# Tuning a helical minibinder against a DUF4440 protein

The target is a DUF4440 domain-containing protein from Bacteroidota, and the sequence used here may be a single domain of it. The binding site is a patch of loops and strands bordered by helix, where prolines and methionines lie close to charged side chains.

Target sequence: MKKLLIALLLILTTSFAQNEASSQELELESLNAYLLTEYALNKNTKPLNDIATEDFVLINAPGMLENKKQAIDGVVNLDISDVTITVDKVITTEHIGIVIGVLDMKGTIMKRPVPGKIRFSSTFIKVDGKWRLKARTMTPMRMN

Starting minibinder, 64 residues: GIPEIKATIAEAQEEYADSGRQVEENKNSPDEDLKTAYRFQHPWSALYIFHYKDKLAEAERRAA

In silico complex, binder last:
Amino acid sequence: MKKLLIALLLILTTSFAQNEASSQELELESLNAYLLTEYALNKNTKPLNDIATEDFVLINAPGMLENKKQAIDGVVNLDISDVTITVDKVITTEHIGIVIGVLDMKGTIMKRPVPGKIRFSSTFIKVDGKWRLKARTMTPMRMN
Amino acid sequence: GIPEIKATIAEAQEEYADSGRQVEENKNSPDEDLKTAYRFQHPWSALYIFHYKDKLAEAERRAA
């Protein structure tokens, strides 16, 4: 009787923890896609402005370090007609979420065709129960 | 083709040189949008030079 109750409690707590981790991963994937797609496809910087922390930093494809204002202002350089996001990995803790994947855009950056796919890493922190974008790195992928 | 890739490299090299000069010439300008545009153009032009040089090398290997 007692051993069966202990086993049932372990099964329930394990299932609950796994559901919560899976739910956080889906939330982070959706939030990351929303931020990238609105910015690139619709030139809408409001999600980035609302969700990024005030000390947000971006390392862009050429390797420039951008603050929040610079990242928002950079939208004027894009003319994107299609966005495809492939998520390769989501790493979550209670308070830190990292989304890693590939950004494939069709269109232009600085009036030239997008120069290939970009490997991204988006780091989120949980502040007052809400995920906020803290940092992002964009790494150009070689054609191979 | 190869001629078009070479022309694109030359254009990107011109943009790189010009934007480098413009960053310096405009460093004290009150026009923040203009300063920002050249500061972004310069390193982006460098990225595009590398990108198209890679494309050229691949195209030349295929033609060899």

At the outset, the binder's second helix does most of the touching, lying across the target's Ala61, Pro62 and Met64 and its loop from Ile109 to Pro115. The first helix reaches Arg112 in that same loop.

Each candidate makes one or more substitutions in the current lead, the best design so far. All structures and changes in binding come from computational prediction, with nothing measured at the bench.

## The first helix and the target's Arg112

The first candidate, E11L in the first helix, comes out behind in the prediction. Glutamate and leucine alike only graze the target's Arg112, so direct contacts explain little. Losing a negative charge near that arginine may be the cost.

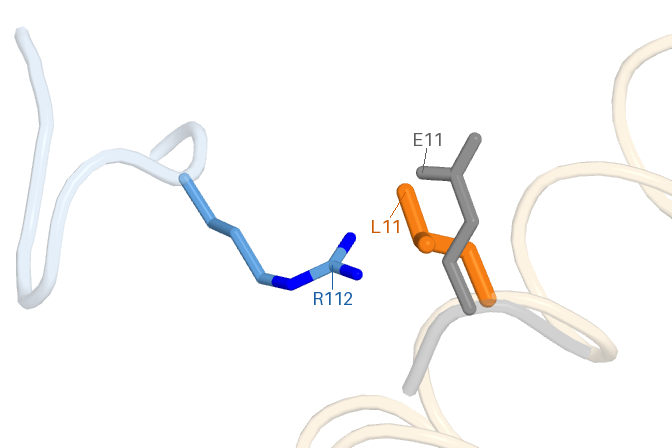
E11L beside the target's Arg112, with the old side chain in gray, the new one in orange and target residues in blue. Throughout, dashed lines are the polar contacts of just the one model drawn; only those that persist from model to model count as bonds in the text.

With A12V, one position along, the modelled interaction gets stronger. Alanine hardly reaches the target's Arg112, whereas valine rests against it, probably because its extra methyl groups span the gap. This candidate becomes the current lead.

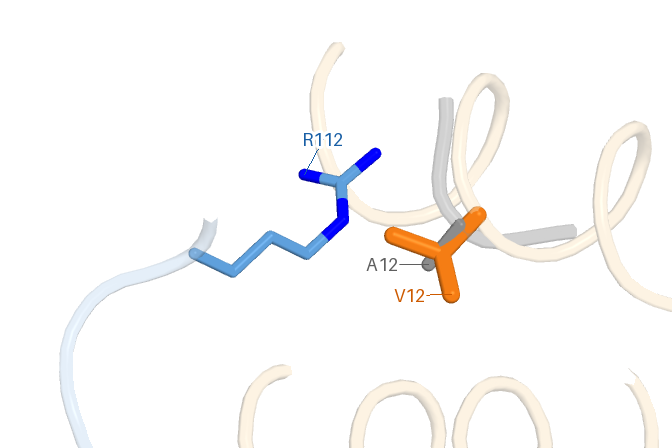
A12V next to the target's Arg112.

E15F/F40W changes both helices and is predicted to be deleterious. The binder's Glu15 gives up a salt bridge to the target's Arg112, and the phenylalanine only brushes target Met110. At binder position 40, tryptophan keeps the contact with the target's Met64, hydrogen-bonds to its Glu66 and reaches its Asn77, Ile109 and Met110. The lost charge pair may outweigh these gains, though neither substitution is tested alone.

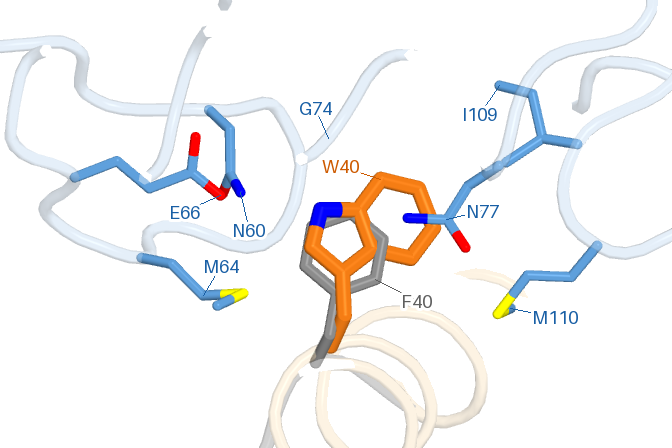
F40W among target residues including Met64, Glu66, Asn77, Ile109 and Met110.

## The second helix over the target's prolines

L47V weakens the modelled interaction. The binder's Leu47 lies against the target's Ala61, Pro62 and Pro140, while valine reaches only Pro62. Both side chains are nonpolar, so this patch seems to need leucine's length as well.

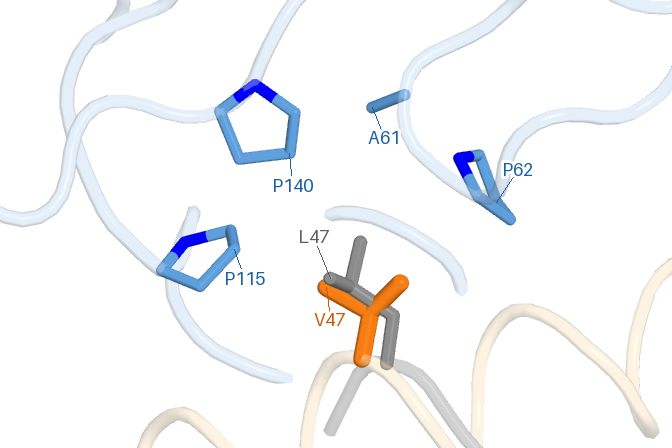
L47V with the target's Ala61, Pro62, Pro115 and Pro140.

P43Q, a helical turn earlier, is predicted to be neutral. Glutamine sits against the target's Met64, as proline does. Elsewhere, binder Thr36 gains a hydrogen bond to target Gln70, and binder Asp33 pairs with target Lys69 while approaching the like-charged Asp73. These shifts bring no clear net benefit, and proline stays.

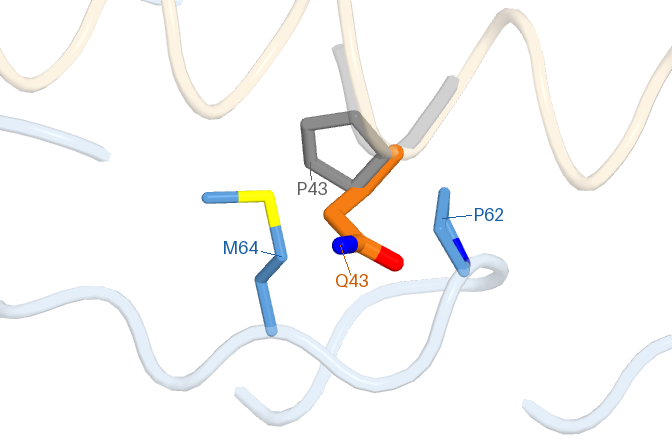
P43Q near the target's Pro62 and Met64.

The Y48I candidate falls behind the current lead in the prediction. The binder's Tyr48 lies along the target's Arg112, Pro113 and Pro115 and hydrogen-bonds to the backbone of its Ile109, Arg112 and Pro113. Isoleucine loses those bonds and the Pro113 contact, and the binder's Trp44 shifts from target Ala61 toward Pro115. Ring and hydroxyl disappear together here, so this result cannot separate their roles.

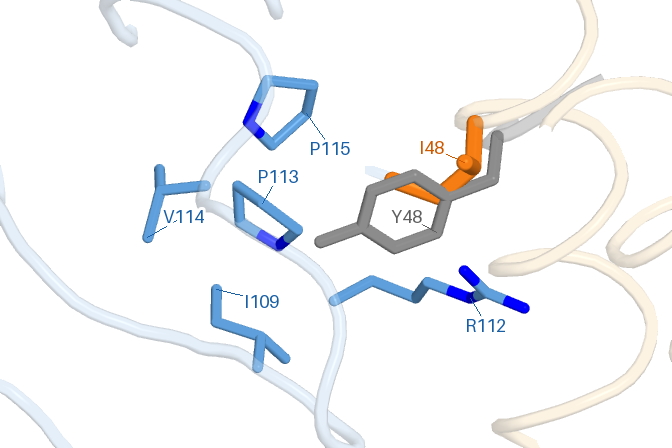
Y48I against the target's Ile109 and Arg112 through Pro115.

H51M also makes the modelled interaction weaker. Methionine still touches the target's Pro115, but lacks histidine's hydrogen bond to that residue's backbone. A polar partner for the backbone therefore looks useful here.

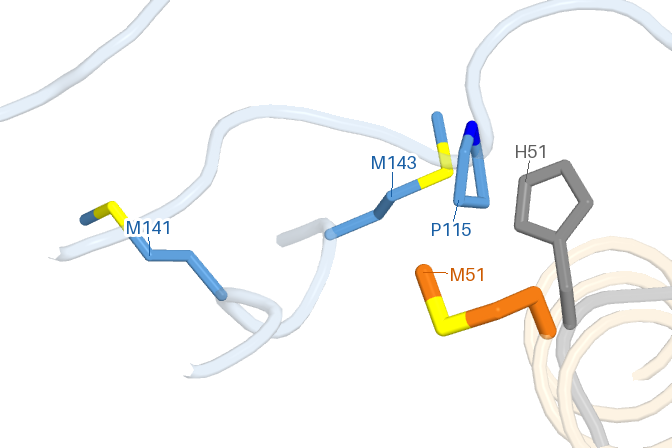
H51M alongside the target's Pro115, Met141 and Met143.

## Around the target's Met64

R39M, in the second helix, is predicted to be beneficial. Arginine makes only glancing contact with the target's Met64, while methionine settles against both Met64 and Gln70. A flexible, uncharged side chain plausibly suits this greasy neighbor better. R39M joins A12V in the current lead.

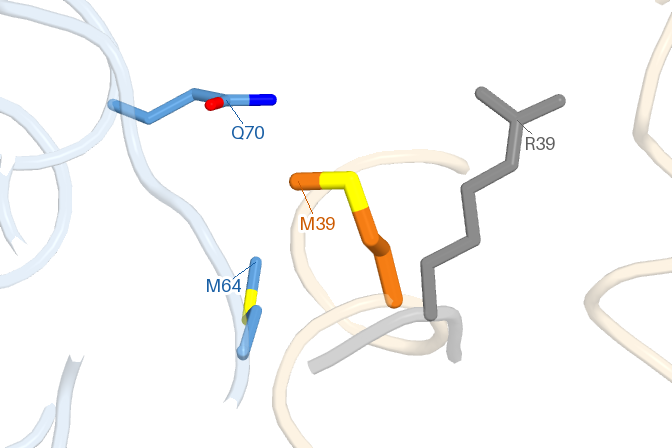
R39M with the target's Met64 and Gln70.

Next door, F40Y leaves the prediction about level and is not kept. The added hydroxyl hydrogen-bonds to the target's Glu66, but the ring loses touch with its Gly74 and Met110. Binder Met39 also parts from target Met64 and Gln70, and binder Pro43 from target Pro62. The new bond and the lost packing may cancel out.

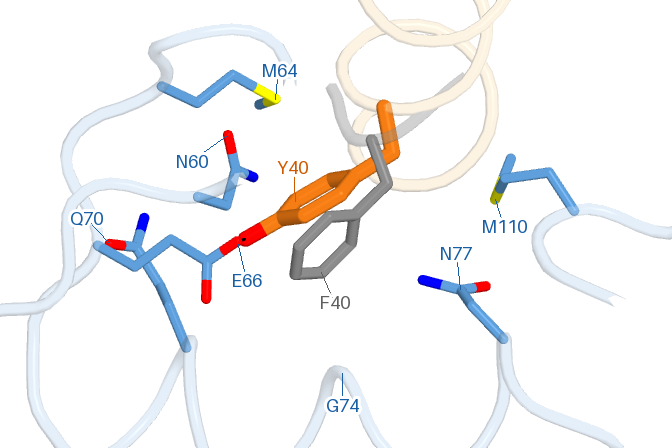
F40Y among target residues including Met64, Glu66, Gly74 and Met110.

Q41E/P43Y comes out ahead in the prediction. The binder's Glu41 touches the target's Met110 just as glutamine does, while its Tyr43 covers target Gly63 in addition to Pro62 and Met64. Glycine has no side chain, so it can offer a flat resting place for a ring.

The binder's Asp33 and Thr36 gain the contacts seen with P43Q, and its Met39 leaves target Gln70. Since P43Q is neutral in the prediction, those shared gains are unlikely to be the whole explanation. The ring may contribute, but neither substitution is isolated. Both enter the current lead.

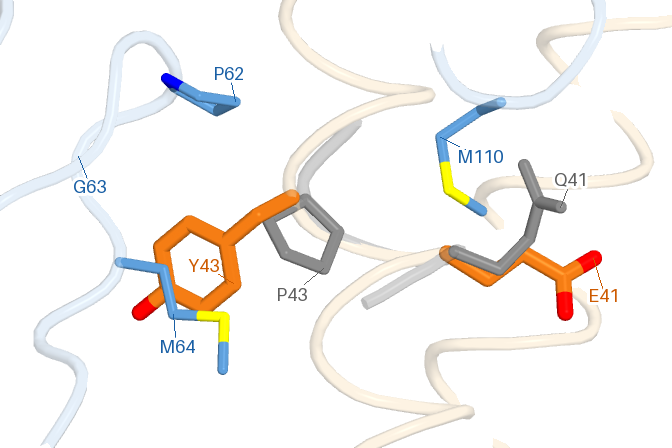
Q41E/P43Y with the target's Pro62, Gly63, Met64 and Met110.

With Y43W, the modelled interaction gets far weaker. Tyrosine fits along the target's Pro62 to Met64, but the tryptophan variant cannot be placed reliably, leaving no new contacts to interpret. The larger ring may be too bulky for this surface.

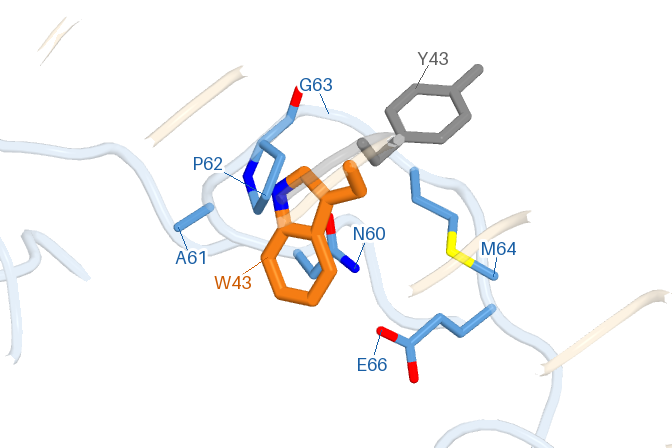
Y43W laid onto the earlier design's pose, near the target's Asn60 through Met64 and Glu66.

## The target's Ile109 to Pro115 loop and the interface edges

W44L is predicted to be deleterious. The binder's Trp44 bridges two target loops, touching Ala61 and Pro62 on one and Ile109 and Met110 on the other. Leucine loses Ala61, the binder's Phe40 changes partners, and its Tyr48 drops the hydrogen bond to target Ile109. The broad indole ring may both fill this space and keep its neighbors in position.

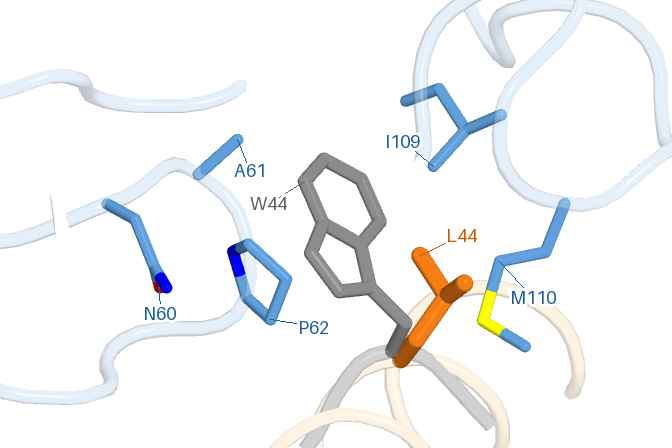
W44L with the target's Asn60, Ala61, Pro62, Ile109 and Met110.

D33Q/E41D, both in the second helix, lands far behind in the prediction. Binder position 33 trades its salt bridge with the target's Lys69, and its closeness to Asp73, for a hydrogen bond to Asn77. Binder position 41 leaves target Met110 for a salt bridge with Arg112, and binder Trp44 loses target Ala61. The new partners suggest that the binder has slid into a poorer fit, for which either substitution could be responsible.

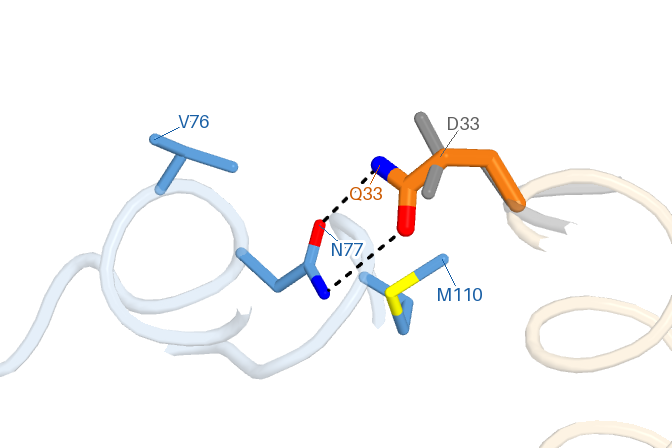
D33Q, with the old binder laid onto the new pose, near the target's Val76, Asn77 and Met110.

M39L/Y48G is predicted to be strongly deleterious, and no trustworthy arrangement of the complex emerges. Glycine removes the side chain that lies along the target's Arg112 to Pro115 and tends to destabilize helices. That is a plausible cause, although replacing the methionine that touches target Met64 may also matter.

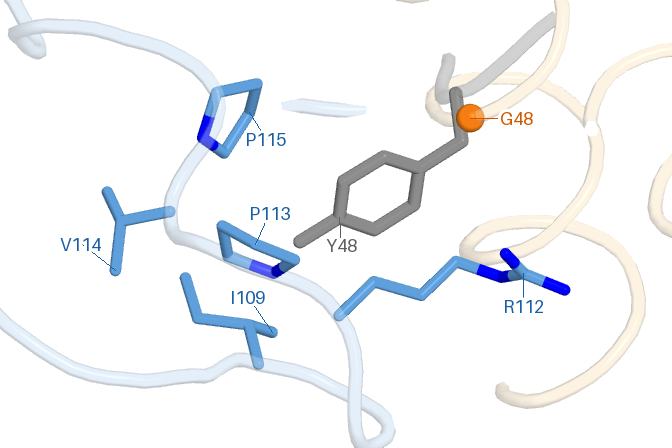
Y48G laid onto the earlier design's pose, beside the target's Ile109 and Arg112 through Pro115.

For V12Y/W44V, the modelled interaction is much weaker, and the binder's position is again uncertain. Tyrosine could crowd the target's Arg112, where valine fits, while a valine at binder position 44 is probably too small to bridge the two target loops. Their effects cannot be told apart.

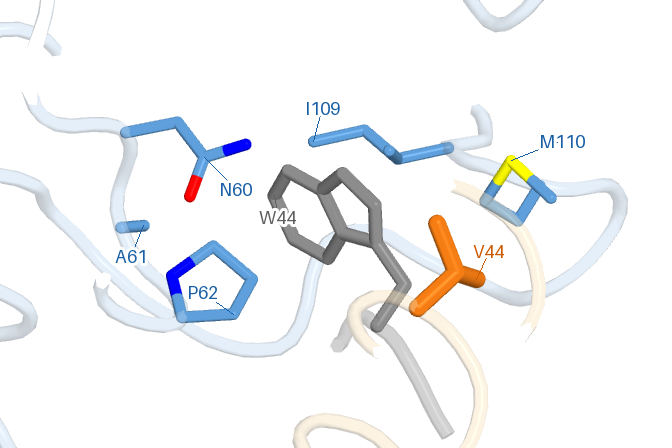
W44V laid onto the earlier design's pose, with the target's Asn60, Ala61, Pro62, Ile109 and Met110.

Y48F comes out roughly even in the prediction, so tyrosine stays. Like isoleucine, phenylalanine touches the target's Arg112 and Pro115 without the backbone hydrogen bonds, yet it avoids isoleucine's penalty. This suggests that the aromatic ring matters more than the hydroxyl.

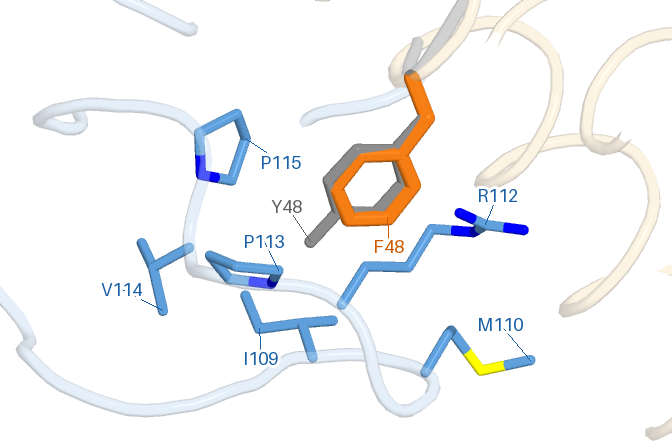
Y48F beside the target's Ile109, Met110 and Arg112 through Pro115.

## The whole interface

The best design overall carries A12V/R39M/Q41E/P43Y. It comes out far ahead of the starting binder in the prediction, and its interface is modelled with confidence.

Final sequence: GIPEIKATIAEVQEEYADSGRQVEENKNSPDEDLKTAYMFEHYWSALYIFHYKDKLAEAERRAA

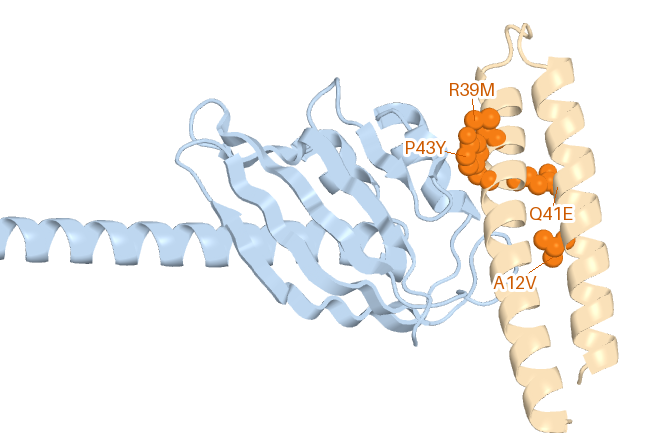
The final complex, with the target in pale blue, the binder in pale orange and side chains that differ from the start as orange spheres.

The predictions favor a nonpolar, aromatic-rich face on the binder's second helix. Its core is Trp44 spanning the target's two loops, Leu47 reaching target Ala61, Pro62 and Pro140, and tyrosine or phenylalanine at position 48, with His51 bonding to the backbone of target Pro115. Around the target's Met64, they favor methionine at binder position 39, phenylalanine or tyrosine at 40, and Tyr43, introduced together with Glu41.

At the edges, the favored design surrounds the target's Arg112 with Val12 and salt bridges from Glu11 and Glu15. Its Asp33 and Thr36 meet the target's Lys69 and Gln70, although their individual worth is untested.

The predictions argue against shrinking binder positions 44, 47 or 48 to smaller aliphatic residues, putting tryptophan at 43, or replacing His51 or Glu11, and probably Glu15, with nonpolar side chains. On this target, a new hydrogen bond or salt bridge brings no predicted gain when established contacts are given up to make it.